Scientist: Which surface of the target, an aldehyde-activating protein from Bradyrhizobium, does this minibinder cover?

The target sequence is MIRTASCQCGQLNLTVEGEPALVSACNCTRCQKRSGSAFALSSRWNAEQVRERSGNGVTYARKGTSGKNVEFLFCPVCGSTVSTSLELLPGVIGIPVGCFADTSFPAPKVAAWCESKLGWVRFPDGLLLLRDQSQPMEQT

The starting binder is GKTITELVRELRERGFRIRNEREKEEVREEYQRLLEELGLTESEARLIVRMVVNVALNKREREEAARAQ

Colleague: It covers hydrophobic strand residues, including A21, L22 and L128, and the loops around them. Binder helix 3 supplies most of the contact, helped by helix 1. All structures and binding outcomes here are computed, not measured. Each design is compared with the best so far, called the template.

Scientist: What does R17K/R19H/R50M/R62N do?

Colleague: It gives a predicted loss. In template helix 3, R50 lies against target L89 and hydrogen-bonds to the P90 backbone, while R62 bonds to the backbone of target T65 and S66. Binder R17 and R19 have no stable contacts. The new pose is uncertain, so the cause stays open.

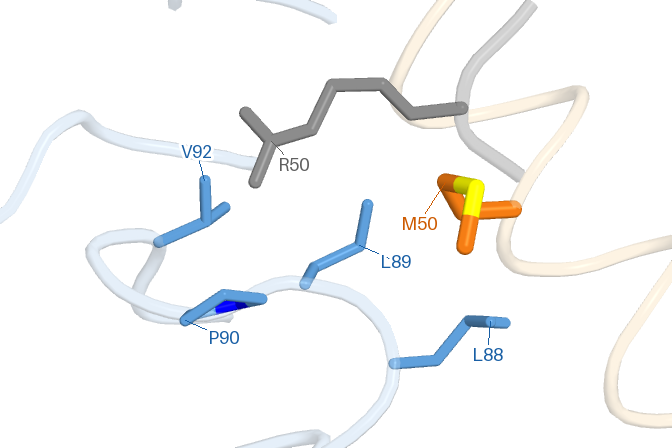
R50M is overlaid on the template pose, with the old side chain gray, the new one orange, and target L88, L89, P90 and V92 blue. Here and below, any dashes link polar atoms that lie close in one sampled model; the text counts only contacts that most of the models share.

Scientist: And R17K/L40P/R50M/L57M?

Colleague: Predicted affinity decreases. The binder's loop residue L40 normally rests against target K109, while L57 in helix 3 has no regular partner. Proline might distort the loop, but without a reliable pose no single swap can be blamed.

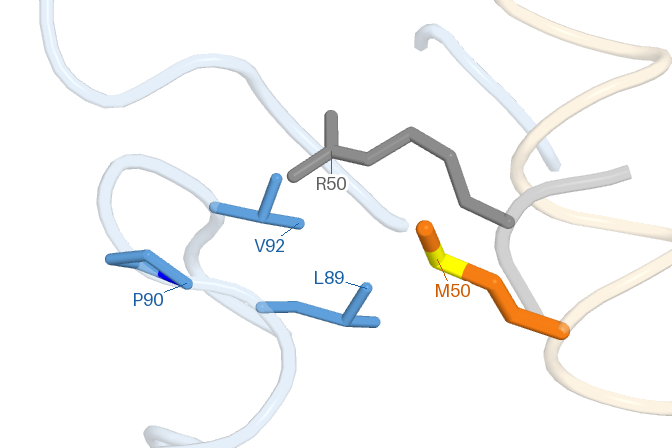
R50M is shown with target L89, P90 and V92.

Scientist: How does R19Y/L47R fare?

Colleague: It scores below the template. Binder L47, in helix 3, sits against target A21 and L22. A charged arginine plausibly suits that greasy patch poorly, though its placement is unclear and the loop swap R19Y may contribute.

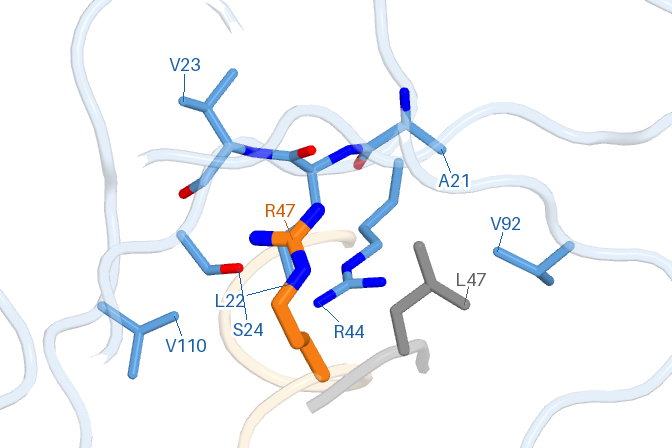
L47R is overlaid on the template pose near target A21, L22, R44 and V92.

Scientist: What about I4E alone?

Colleague: It is predicted to weaken binding. I4, in binder helix 1, makes a hydrophobic contact with target L128. The glutamate cannot be placed reliably, but a carboxylate is probably a poor partner for leucine.

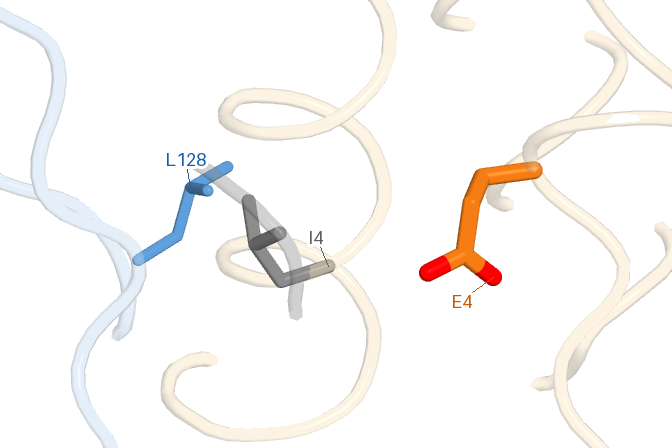
I4E is overlaid on the template pose beside target L128.

Scientist: What comes of E13A/V55W/L57R/N58H?

Colleague: Predicted binding is about unchanged, so the template stays. Of these binder residues, only V55 in helix 3 has a consistent partner, target S134. The new geometry is too uncertain to say how the much larger tryptophan fits.

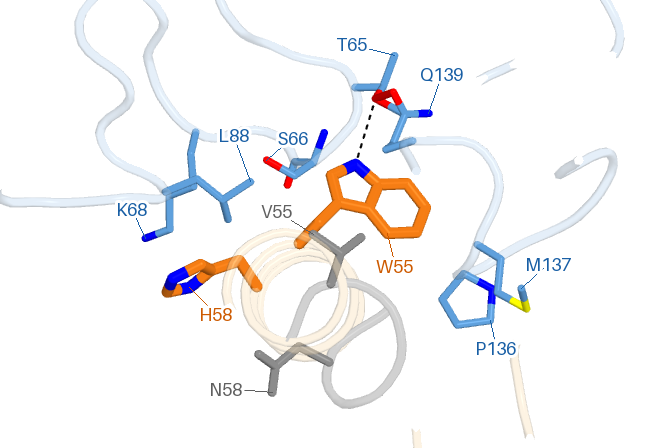
V55W and N58H appear with target S66, K68, L88 and P136.

Scientist: And E13K by itself?

Colleague: It scores about level with the template. E13, in binder helix 1, has no lasting target contact, which may be why reversing its charge matters little. The variant's pose is unresolved.

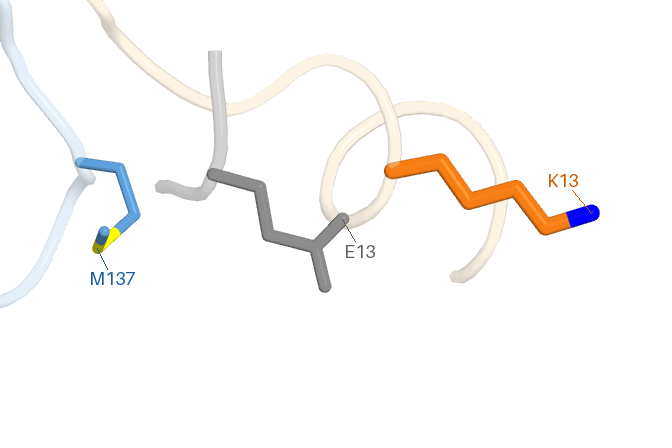
E13K is overlaid on the template pose near target M137.

Scientist: What happens with I18S/A56R?

Colleague: Predicted affinity holds about steady. Unlike alanine, R56 in binder helix 3 forms a salt bridge with target D132 and touches S134, while loop position 18 stays out of contact. The pose shifts: binder L47 gains target L89, but R12 stops resting on target Q135, and M51 loses its backbone bond to target Q133. These changes may cancel, and neither swap is kept.

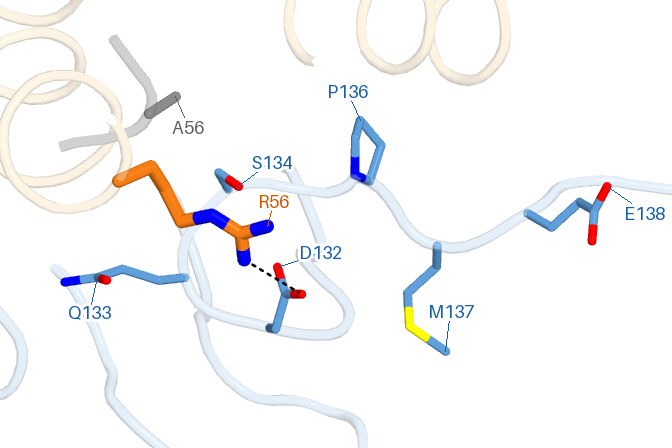
A56R is shown with target D132, Q133 and S134.

Scientist: How about F16Q/I18H/R50M/R62N?

Colleague: There is no clear predicted change, and the template stays. Binder F16, in helix 1, and I18 have no stable contacts to lose. R50 and R62 do, yet their replacement is tolerated here, which cautions against blaming R50M or R62N for the earlier losses. No trustworthy pose explains this tolerance.

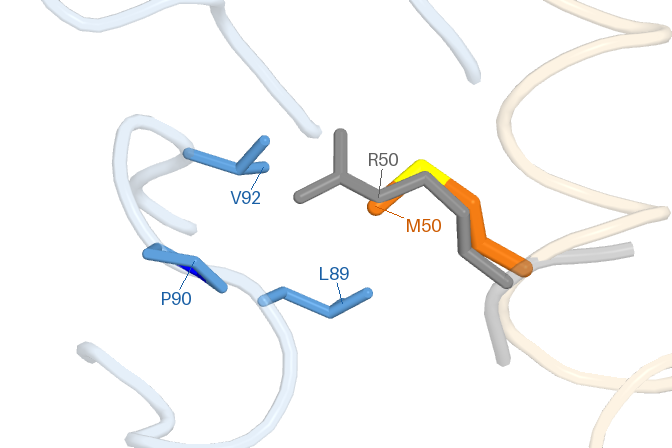
R50M appears beside target L89, P90 and V92.

Scientist: What does G15Y do?

Colleague: It brings a large predicted gain and becomes the template. Neither residue at this helix 1 position makes steady contact with the target, but the pose shifts. Binder T5 now meets target P136, and binder N54 and N58 hydrogen-bond to the backbone of target L88 and S66, respectively. Bonds from binder R12 to target Q135 and binder M51 to target Q133 disappear. The effect seems indirect: glycine is flexible and a poor helix former, so replacing it may steady the helix.

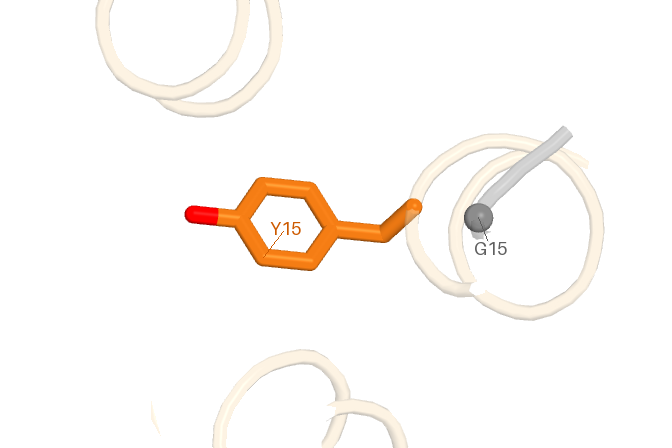
G15Y is shown with the old binder overlaid on the new pose and no target residue close enough to draw.

Scientist: What about V8M/R9F/E44F/R46S?

Colleague: Predicted affinity decreases sharply. In binder helix 3, F44 still touches target L22 and K109, but loses glutamate's salt bridge to K109 and the backbone bond with A21. S46 gives up a glancing contact with target N46. In helix 1, F9 loses arginine's bond to the target M137 backbone, and M8 trades target L128 for M137. New nonpolar contacts apparently fail to repay the lost polar ones, though no swap is isolated.

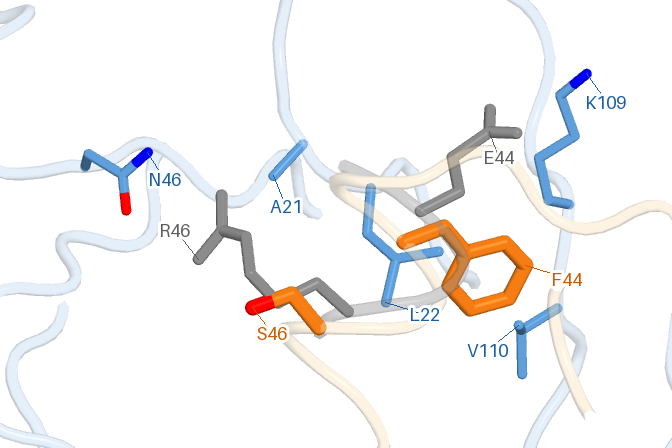
E44F and R46S appear with target A21, L22, N46, K109 and V110.

Scientist: And T5Q/V52I?

Colleague: The pair is predicted to strengthen binding, and both swaps carry forward. In binder helix 1, T5 reaches only target P136. The longer Q5 also contacts L128 and L129, and hydrogen-bonds to the backbone of L129 and M137. In helix 3, I52 turns valine's faint contact with target S134 into a fuller one. Glutamine's amide, both donor and acceptor, seems well suited to exposed backbone, but the swaps share the credit.

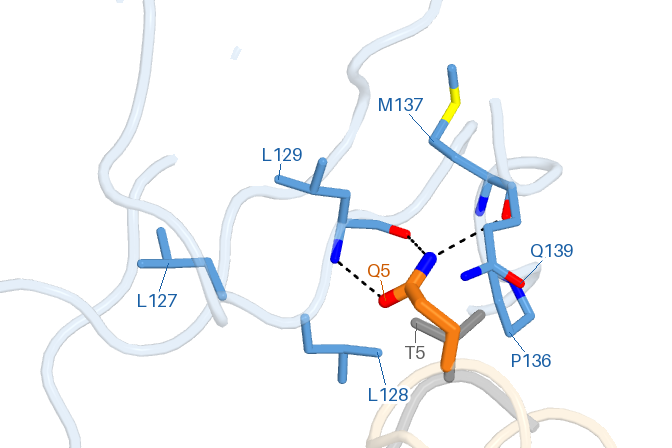
T5Q is shown with target L128, L129, P136 and M137.

Scientist: How does Q5I/R9L/R50Q/N54Y compare?

Colleague: It scores far below the template. Each replaced binder residue bonds to target backbone: Q5 to L129 and M137, R9 to M137, R50 to P90, and N54 to L88. Isoleucine and leucine side chains cannot hydrogen-bond, and the other swaps alter reach and shape. Lost bonds are a reasonable guess, although the new arrangement is uncertain.

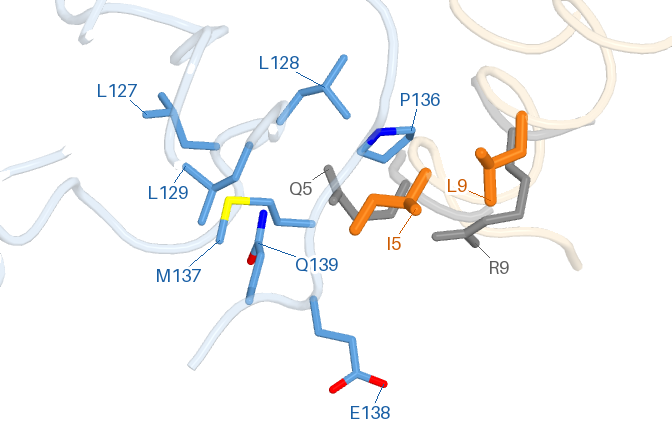
Q5I and R9L appear with target L128, L129, P136 and M137.

Scientist: What does Q5D/R50I give?

Colleague: A predicted loss. The shorter binder D5 keeps target P136 and bonds to Q139, but no longer holds L128, L129 or the M137 backbone. Binder I50 keeps target L89 while losing P90 and its backbone bond. Binder L47 also loses target R44 and V92. Reach and backbone bonding may both matter, and either swap could be responsible.

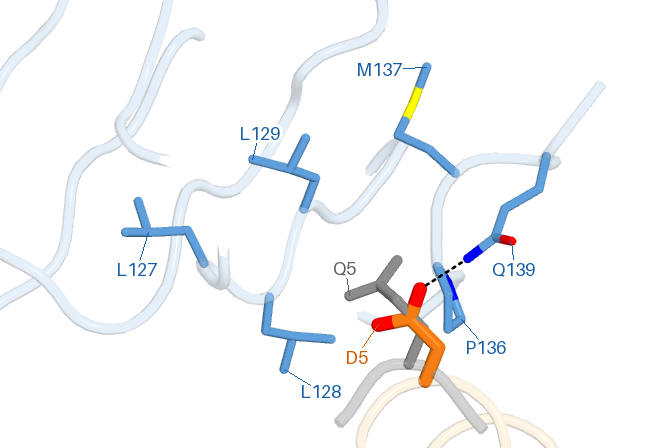
Q5D is shown with target L129, P136, M137 and Q139.

Scientist: And L40F?

Colleague: Predicted binding stays much the same, so leucine remains. Either side chain in this binder loop leans on target K109. Binder L47 and M51 gain contact with target A21 and L89, while binder Q5 and R9 lose their bonds to target M137, perhaps an even trade.

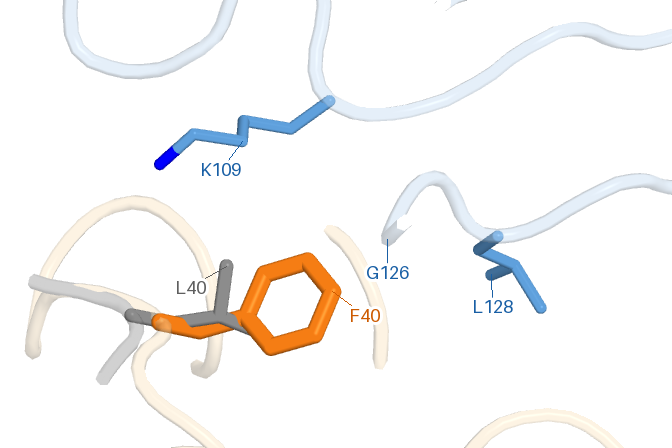
L40F appears with target K109, G126 and L128.

Scientist: What happens with E6K/E44T/L47N/R50K?

Colleague: It is predicted to diminish binding greatly. Binder T44 retains the backbone bond with target A21 but loses the K109 salt bridge and the L22 contact. Where binder L47 nestles against target L22, R44 and V92, polar N47 only grazes A21 and L22. Binder K50 keeps the bond to target P90 but leaves L89, and K6 in helix 1 loses a marginal contact with target Q139. Binder L40 and S43 lose their contacts too, suggesting that this end of helix 3 loosens.

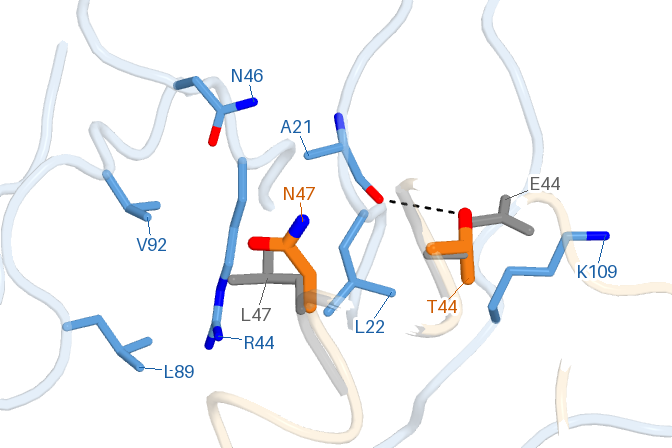
E44T and L47N are shown with target A21, L22, R44, V92 and K109.

Scientist: How about Y15A/E25R/M51F/V55D?

Colleague: Predicted affinity increases, making this the template. In binder helix 3, M51 only brushes the target, whereas the broader F51 settles against target L88, L89 and Q133. Binder D55 keeps valine's contacts with target Q133 and S134 and adds hydrogen bonds to both. Fuller packing and new bonds may explain the gain, though no swap is isolated. Binder positions 15 and 25, the latter in helix 2, remain out of contact. Alanine's presence at 15 fits the idea that removing glycine matters more than adding tyrosine.

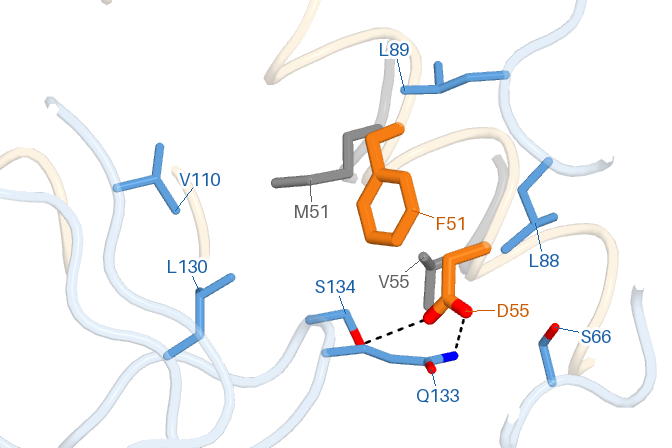
V55D and M51F appear with target L88, L89, Q133 and S134.

Scientist: Which design is best overall?

Colleague: That one, with a large predicted gain over the start. It carries T5Q/G15A/E25R/M51F/V52I/V55D.

Its sequence is GKTIQELVRELRERAFRIRNEREKREVREEYQRLLEELGLTESEARLIVRFIVNDALNKREREEAARAQ

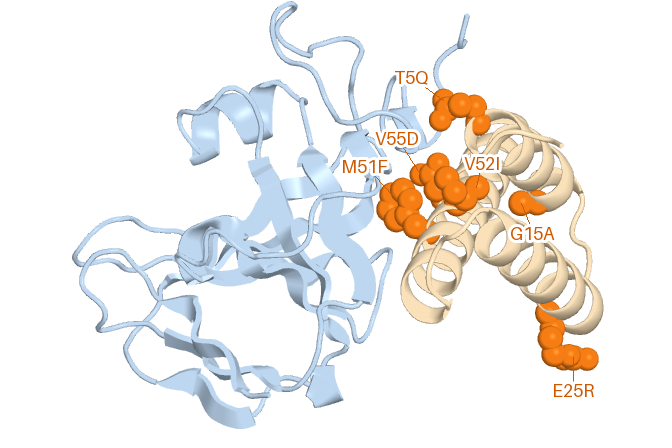
The whole final complex shows the target in pale blue and the binder in pale orange, with side chains that differ from the start as orange spheres.

Scientist: So what does this target want from a binder?

Colleague: The predictions favor a hydrophobic center bordered by hydrogen bonds. Binder I4 and V8 cover target L128, binder L47 and I48 cover the patch around target L22, and an aromatic F51 meets target L88 and L89. Around these, the favored design has an acidic E44 for target K109, a long amide at Q5 for the target L129 and M137 backbone, and a short acceptor at D55 for target Q133 and S134. Binder R50, N54, N58 and R62 also bond to target loop backbone, though R50 and R62 appear replaceable in one combination. Away from the interface, binder position 15 does better without glycine.

The predictions argue against charge at binder position 4, polar or charged residues at 47, shorter or nonpolar replacements for Q5, and giving up the acid at 44. Apart from those at positions 4 and 15, these preferences are inferred from combined swaps or contacts alone, so they are less certain.